# A helical minibinder against a Herpetosiphon phosphatase domain

The starting design was a 66-residue minibinder whose three helices lay against a largely helical surface of its target, a tyrosine specific protein phosphatases domain-containing protein from Herpetosiphon.

Target sequence: MPTVPIPAAYWVLPNRLLAGEHPMLQDKEPLHVRLQRFSAANISLFIDLTEQDETHELGDYLAAFQQVQLNQQPVPIRYHAPIPDMQVPSIVQMQAILARIIVALDQQRTVYVHCWGGLGRTGTVLGCLLIQHGWEYTEALAHIAALRQGSRDERYPSPSNDLQRQFIADWRNHIV

Starting design: MTFEEEKERQTESLRRFASSLVLNADEDDEVAAYLARGADGGDDSLESKIARVLRAFLRLFDELSS

Co-folded model of the target and the binder:
Amino acid sequence: MPTVPIPAAYWVLPNRLLAGEHPMLQDKEPLHVRLQRFSAANISLFIDLTEQDETHELGDYLAAFQQVQLNQQPVPIRYHAPIPDMQVPSIVQMQAILARIIVALDQQRTVYVHCWGGLGRTGTVLGCLLIQHGWEYTEALAHIAALRQGSRDERYPSPSNDLQRQFIADWRNHIV
Amino acid sequence: MTFEEEKERQTESLRRFASSLVLNADEDDEVAAYLARGADGGDDSLESKIARVLRAFLRLFDELSS
Repeated sequence: MPTVPIPAAYWVLPNRLLAGEHPMLQDKEPLHVRLQRFSAANISLFIDLTEQDETHELGDYLAAFQQVQLNQQPVPIRYHAPIPDMQVPSIVQMQAILARIIVALDQQRTVYVHCWGGLGRTGTVLGCLLIQHGWEYTEALAHIAALRQGSRDERYPSPSNDLQRQFIADWRNHIV
Repeated sequence: MTFEEEKERQTESLRRFASSLVLNADEDDEVAAYLARGADGGDDSLESKIARVLRAFLRLFDELSS
């Protein structure tokens, strides 16, 4: 697996699809160093699953990325698809999220999917992505857990609760 | 269910998802632009757009399975 920009991130598809926590969450290093590592990973699309109330104190992360970007790097874009914490999206919203990820990957973008902690809402999106592509429910959840091995929060479940797991389990019914 | 029957069912499921994406493309400017760019001298019919999206889904299927 390629190097991850932060300890709480993991590659779903090497150099193509990354998942993890909110890019602006502070840890022990200066924020600009952290953001430079995201830029070095060539992230050009952020799928932001957070609600504005939960993140307004973190500031506008696209503006922060523009301050640290190297000359000639493409400006990243943000697709904002807010999901209430510990909840699930509507069926239509999940379809839109998956569509945007797949289109971006076909356009050769490197995509970062995040919520606040990178566990619940992020795991729900990844689970549905796998089900959409023919994975069986138990297999999909086991694969997400395997992808997260070595990440900071590997010991916590992703997705986080039974409502989110049931949404993934039911996703097969919405694509049949 | 045999492997071939399951693969056929999955391809049809991805085709239905591709159809929905194309029919609702105007709700996302990036998706709309993606579909428009694929018409550079080729067929820009509904069927052609659906086939393009289905190929993208099938490529991702291969990546996720590898």

The binder's first helix ran from the target's final residues, Ile175 and Val176, past Gln132 to Ala99. The following loop and second helix met target Arg100, Val103 and Asp106, while the third helix extended from Asp106 toward target His133, Leu13 and Arg16. However plausible, all structures and binding effects described here were computed, not measured.

## 1. p.Leu64Gly

The first replacement in the binder, p.Leu64Gly, ranked worse than the starting design and was dropped. Leu64, late in the third helix, had nestled against target Leu13, Leu130 and His133, whereas glycine made no lasting contact. Binder Phe61 picked up both leucines, but binder Glu63 lost its hold on target Leu13 and Arg16. Reduced hydrophobic burial and a looser helix end probably both contributed.

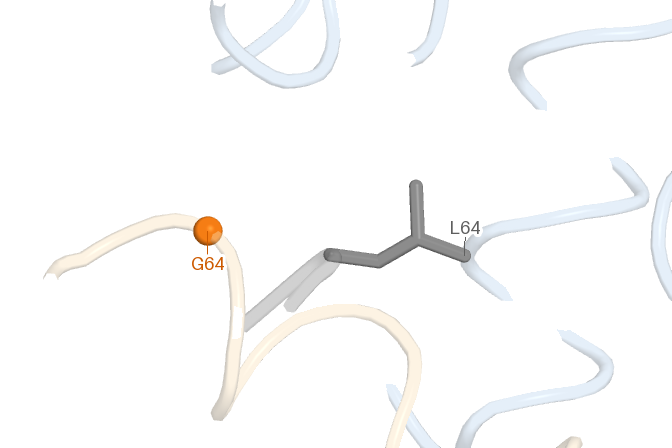
The p.Leu64Gly site, with the old binder laid onto the new pose and no target residue near enough to draw; close-ups show old side chains in gray, new ones in orange and target residues in blue. In every panel, a dashed line is a polar contact in that particular model; a bond that most other predictions lack is treated as absent in the text.

## 2. p.Glu30Asp

In the second helix, p.Glu30Asp brought a predicted loss. Glutamate had rested against target Ile77 and Arg100. Aspartate, one methylene shorter, kept only Arg100, although it formed a salt bridge there. The ion pair apparently did not make up for the lost reach, and Glu30 stayed.

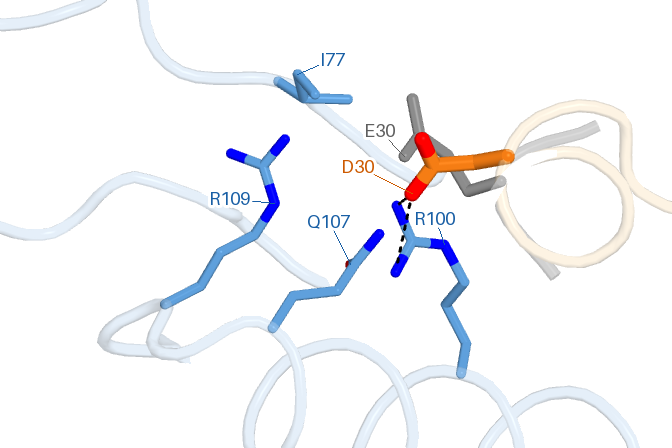
The p.Glu30Asp replacement beside target Ile77, Arg100, Gln107 and Arg109.

## 3. p.Arg16Val and p.Phe17Ser

Made together in the first helix, p.Arg16Val and p.Phe17Ser ranked far worse and were discarded. Binder Arg16 had lain against target Val176 and hydrogen-bonded to its backbone, while binder Phe17 had covered target Gln95, Leu98 and Gln132. The variant could not be placed reliably on the target. Shrinking two large side chains plausibly unseated the helix, but their separate effects were unknown.

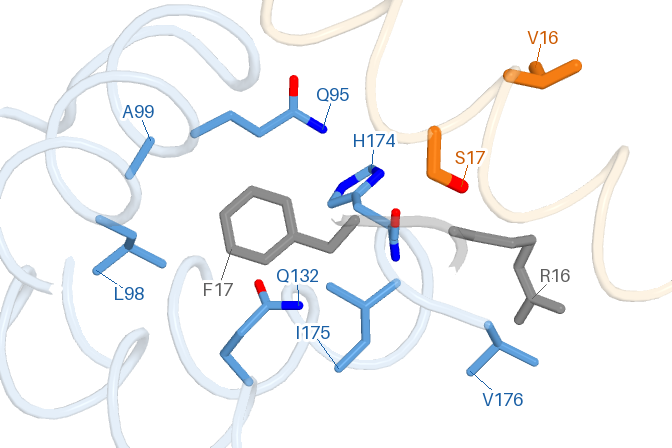
The p.Arg16Val and p.Phe17Ser variant laid onto the earlier pose, near target Gln95, Leu98, Gln132 and Val176.

## 4. p.Glu30Asn

Predicted affinity decreased with p.Glu30Asn, which was not kept. Asparagine touched target Arg100 but, like aspartate, gave up target Ile77. Since a charged and a neutral short side chain both lost ground, length seemed to matter at this position.

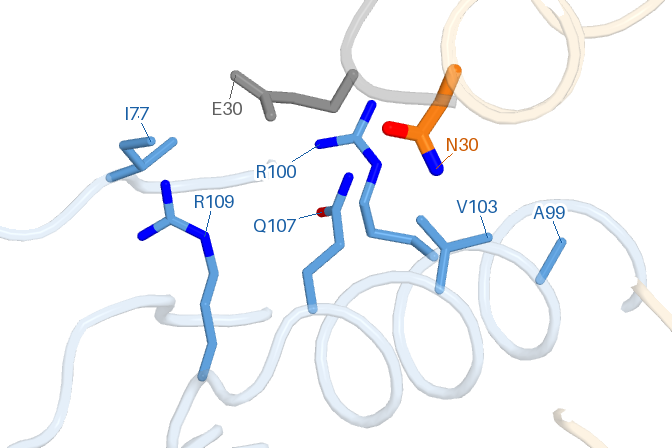
The p.Glu30Asn replacement among target residues including Ile77, Arg100 and Arg109.

## 5. p.Leu21Phe

The first-helix variant p.Leu21Phe was inferior by the score. Leucine had contacted target Ala99. The ring reached target Val103 as well, but binder Phe17 lost contact with target Leu98. The added bulk may have disturbed neighbouring packing, and the starting design remained the running best.

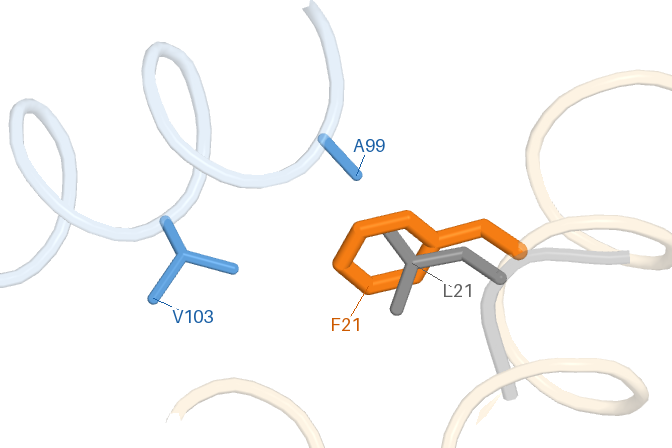
The p.Leu21Phe replacement with target Ala99 and Val103.

## 6. p.Glu6Tyr and p.Tyr34Leu

Combining p.Glu6Tyr with p.Tyr34Leu produced a large predicted loss, and neither was retained. Glu6, in the first helix, had only grazed target Arg172. Tyr34, in the second, had spread across target Val103, Asp106 and Gln107 and hydrogen-bonded to Asp106. No dependable binding arrangement emerged. Those contacts made the loss of Tyr34 the likelier cause, though this round did not isolate it.

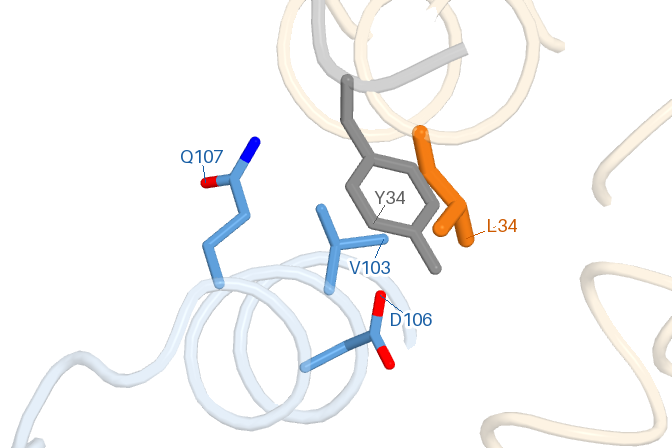
The p.Tyr34Leu replacement with target Val103, Asp106 and Gln107.

## 7. p.Ala25Gly

With p.Ala25Gly the design ranked better and became the running best. Neither residue, in the loop after the first helix, made steady contact with the target. Nearby, however, binder Asp28 gained contact with target Tyr79, and binder Glu30 formed salt bridges with target Arg100 and Arg109, while binder Phe17 lost target Leu98. Glycine's backbone freedom may have let these acidic residues settle more favorably.

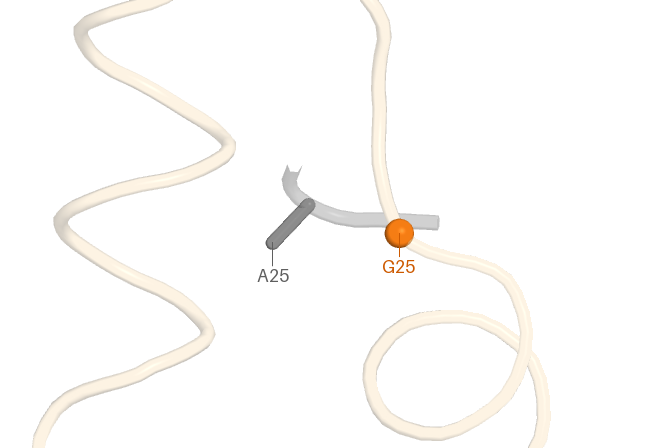
The p.Ala25Gly site, with no target residue close enough to be drawn.

## 8. p.Glu63Tyr

The replacement p.Glu63Tyr was predicted to be strongly deleterious and was set aside. From the third helix, glutamate had leaned on target Leu13 and paired with the charge of target Arg16. The variant's position on the target was uncertain. A bulky, neutral ring could not supply that salt bridge, which offered a plausible explanation.

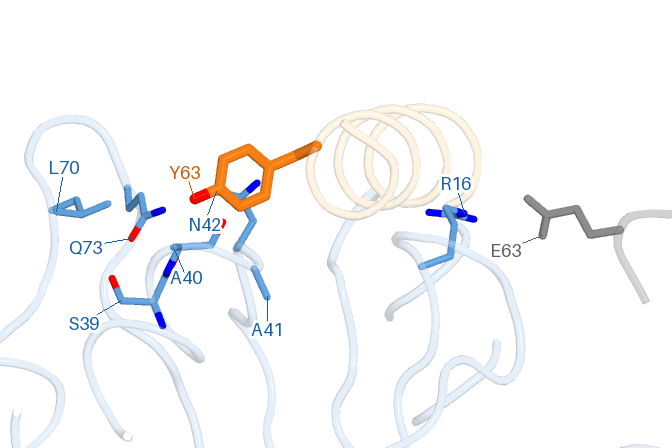
The p.Glu63Tyr variant laid onto the earlier pose, with target residues including Arg16, Asn42 and Leu70.

## 9. p.Glu6Lys

A predicted gain followed p.Glu6Lys, which was carried forward. Glutamate had only brushed target Gly134, and lysine had no persistent partner. Elsewhere, binder Gln10 gained a hydrogen bond to the backbone of target Gln132 and contact with His133, and binder Val31 met target Val103. The benefit appeared indirect, as lysine's own contacts did not explain it.

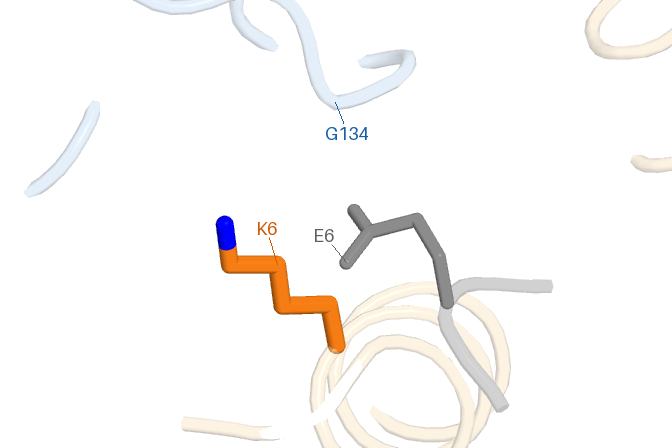
The p.Glu6Lys replacement near target Gly134.

## 10. p.Ser65Asn

Predicted affinity increased with p.Ser65Asn, giving a new running best. At the end of the third helix, serine had made no stable contact. Asparagine hydrogen-bonded to target Trp135 and to the backbone of target His133, suggesting that its amide reached groups the short hydroxyl could not. Binder Lys6 and Leu64 also gained contacts with target Gly134 and Leu129, respectively, although binder Gln10 lost a hydrogen bond to the Gly134 backbone.

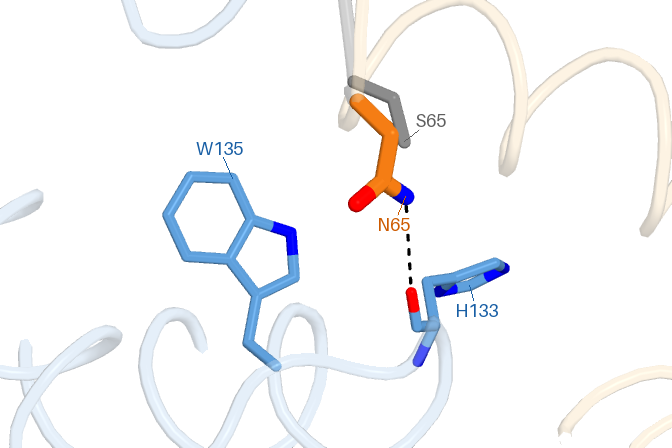
The p.Ser65Asn replacement with target His133 and Trp135.

## 11. p.Arg16Glu

The charge reversal p.Arg16Glu ranked far worse, so the binder kept its arginine. That side chain had rested on target Val176, which glutamate scarcely reached, and binder Val31 also lost target Val103. Because Val176 ended the modelled chain, its terminal carboxylate may have favored a positive neighbour and repelled a negative one.

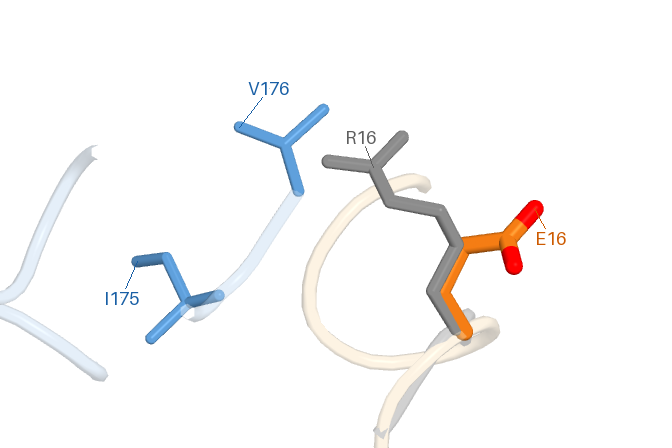
The p.Arg16Glu replacement beside target Ile175 and Val176.

## 12. p.Asn65Gln

Lengthening the amide side chain through p.Asn65Gln gave a predicted loss, and Asn65 stayed. Both hydrogen bonds, to target His133 and Trp135, gave way to glancing contact. Binder Phe17, Asp28 and Leu64 also lost packing against target Leu98, Arg100 and Leu129, respectively. The extra methylene probably carried the amide out of alignment.

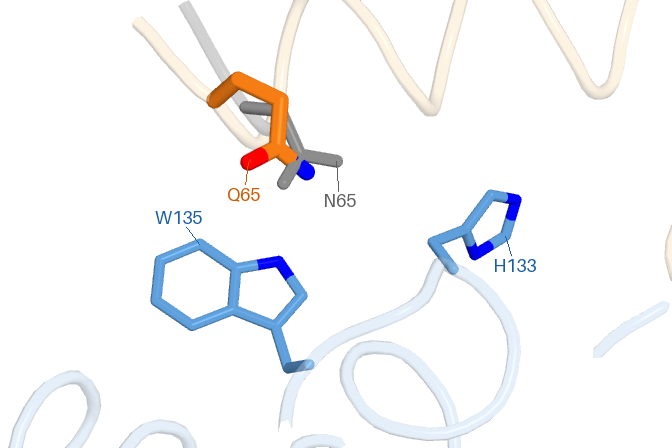
The p.Asn65Gln replacement with target His133 and Trp135.

## 13. p.Ser13Pro

In the first helix, p.Ser13Pro was predicted to be neutral and was not adopted. Serine in the running best had only skimmed target Gln132 and Ile175, whereas proline sat against Ile175. That added packing may have offset proline's usual cost within a helix.

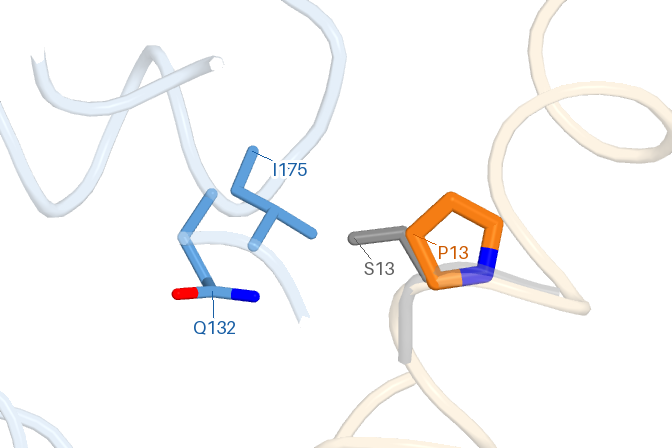
The p.Ser13Pro replacement near target Gln132 and Ile175.

## 14. p.Ala32Ser and p.Phe57Gln

The pair p.Ala32Ser and p.Phe57Gln was superior by the score, and both entered the running best. Position 32, in the second helix, had no steady target contact before or after. In the third helix, Gln57 lay against target Ile102 as phenylalanine had, while binder Phe17 lost target Leu98 and binder Leu60 lost Ile102. These contacts did not account for the gain, and neither replacement could be credited alone.

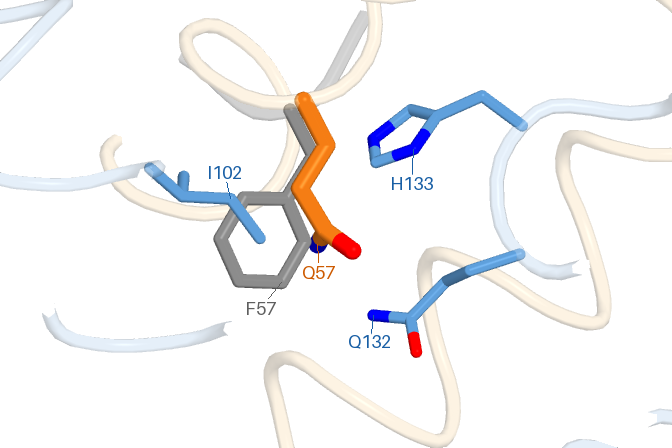
The p.Phe57Gln replacement with target Ile102, Gln132 and His133.

## 15. p.Tyr34Lys

Predicted affinity decreased sharply with p.Tyr34Lys, which was rejected. Lysine kept target Gln107 but surrendered Val103 and Asp106, including the hydrogen bond. Binder Arg9 lost a salt bridge to target Glu136, and binder Asp28 lost packing against target Tyr79 and Arg100. A salt bridge from binder Asp29 to Arg100 and renewed contact between binder Leu60 and target Ile102 did not compensate. Despite its aspartate, the site seemed to prefer a broad, hydroxyl-bearing ring to a positive charge, consistent with round 6.

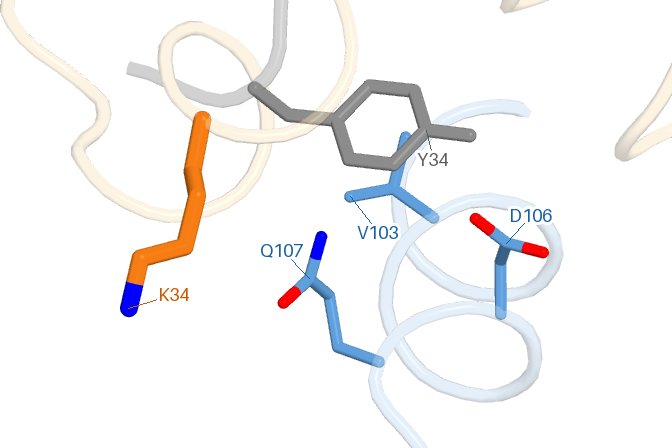
The p.Tyr34Lys replacement with target Val103, Asp106 and Gln107.

## 16. p.Gln10Met

The first-helix replacement p.Gln10Met ranked about the same, leaving the running best unchanged. Glutamine had hydrogen-bonded to the backbone of target Gln132 and touched His133 and Gly134, of which methionine kept only Gly134. Binder Arg9 lost its salt bridge to target Glu136, and binder Leu14 lost target His133. Why these losses cost so little was not evident from the contacts.

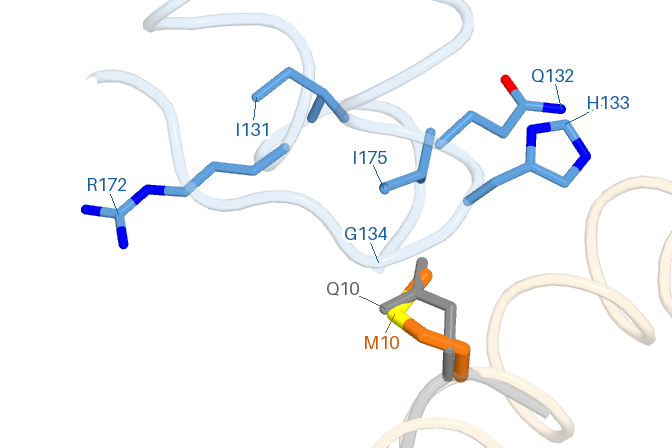
The p.Gln10Met replacement among target residues including Gln132, His133 and Gly134.

## 17. p.Phe61Thr

A large predicted loss accompanied p.Phe61Thr, and phenylalanine was retained. Its ring had projected from the third helix onto target His133, and with threonine no trustworthy complex was obtained. A small, branched side chain probably covered the histidine poorly and may also have weakened the helix.

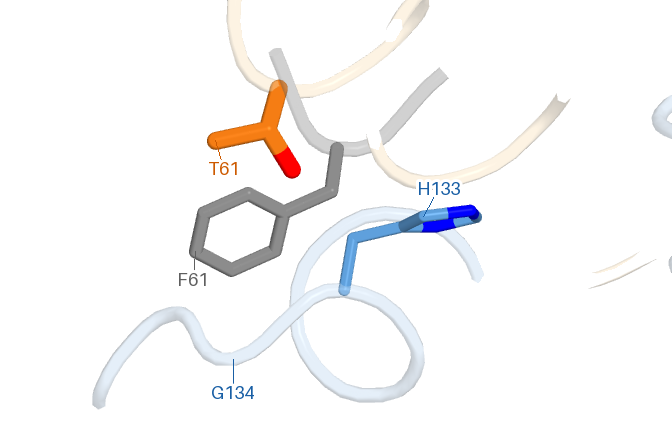
The p.Phe61Thr replacement near target His133 and Gly134.

## The final design

The overall best was the design from round 14, carrying p.Glu6Lys, p.Ala25Gly, p.Ala32Ser, p.Phe57Gln and p.Ser65Asn. It ranked far better than the start, and its interface was predicted with confidence.

Final design: MTFEEKKERQTESLRRFASSLVLNGDEDDEVSAYLARGADGGDDSLESKIARVLRAQLRLFDELNS

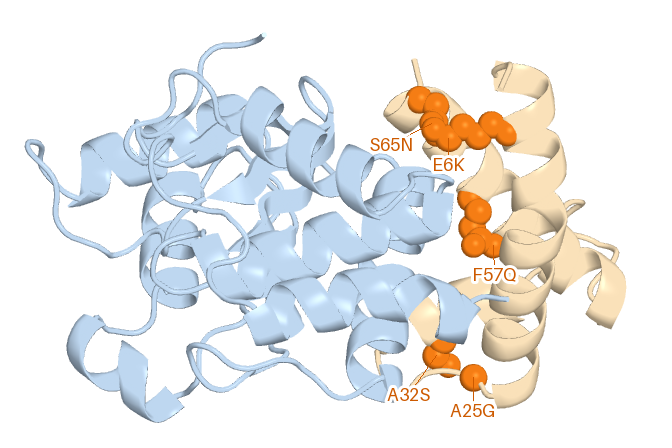
The whole final complex, with the target in pale blue, the binder in pale orange and side chains that differ from the start as orange spheres.

## What the target wants from a binder

The predictions favored aromatic side chains at two binder positions: Tyr34, across target Val103, Asp106 and Gln107, and Phe61, on target His133. They also favored hydrophobic bulk at binder Leu64, beside target Leu13, and leucine over phenylalanine at position 21. Binder Phe17 covered target Gln95, Ala99 and Gln132, though it was never replaced alone.

Among the binder's polar positions, charge and length both appeared to count. The preferred residues were Arg16 beside target Val176, Glu63 opposite target Arg16, Glu30 reaching target Arg100 and Arg109, and Asn65 bonding to target His133 and Trp135. Binder Gly25 and Lys6 were favored with little or no direct contact, while positions 10 and 13 tolerated the replacements tried, and Ser32 and Gln57 were favored as a pair.

The predictions argued against shrinking the large contact residues, reversing the charge at binder position 16, trading the acid at 63 for a ring, shortening the side chain at 30 or lengthening the amide at 65. An added contact or salt bridge was not by itself enough for a predicted gain.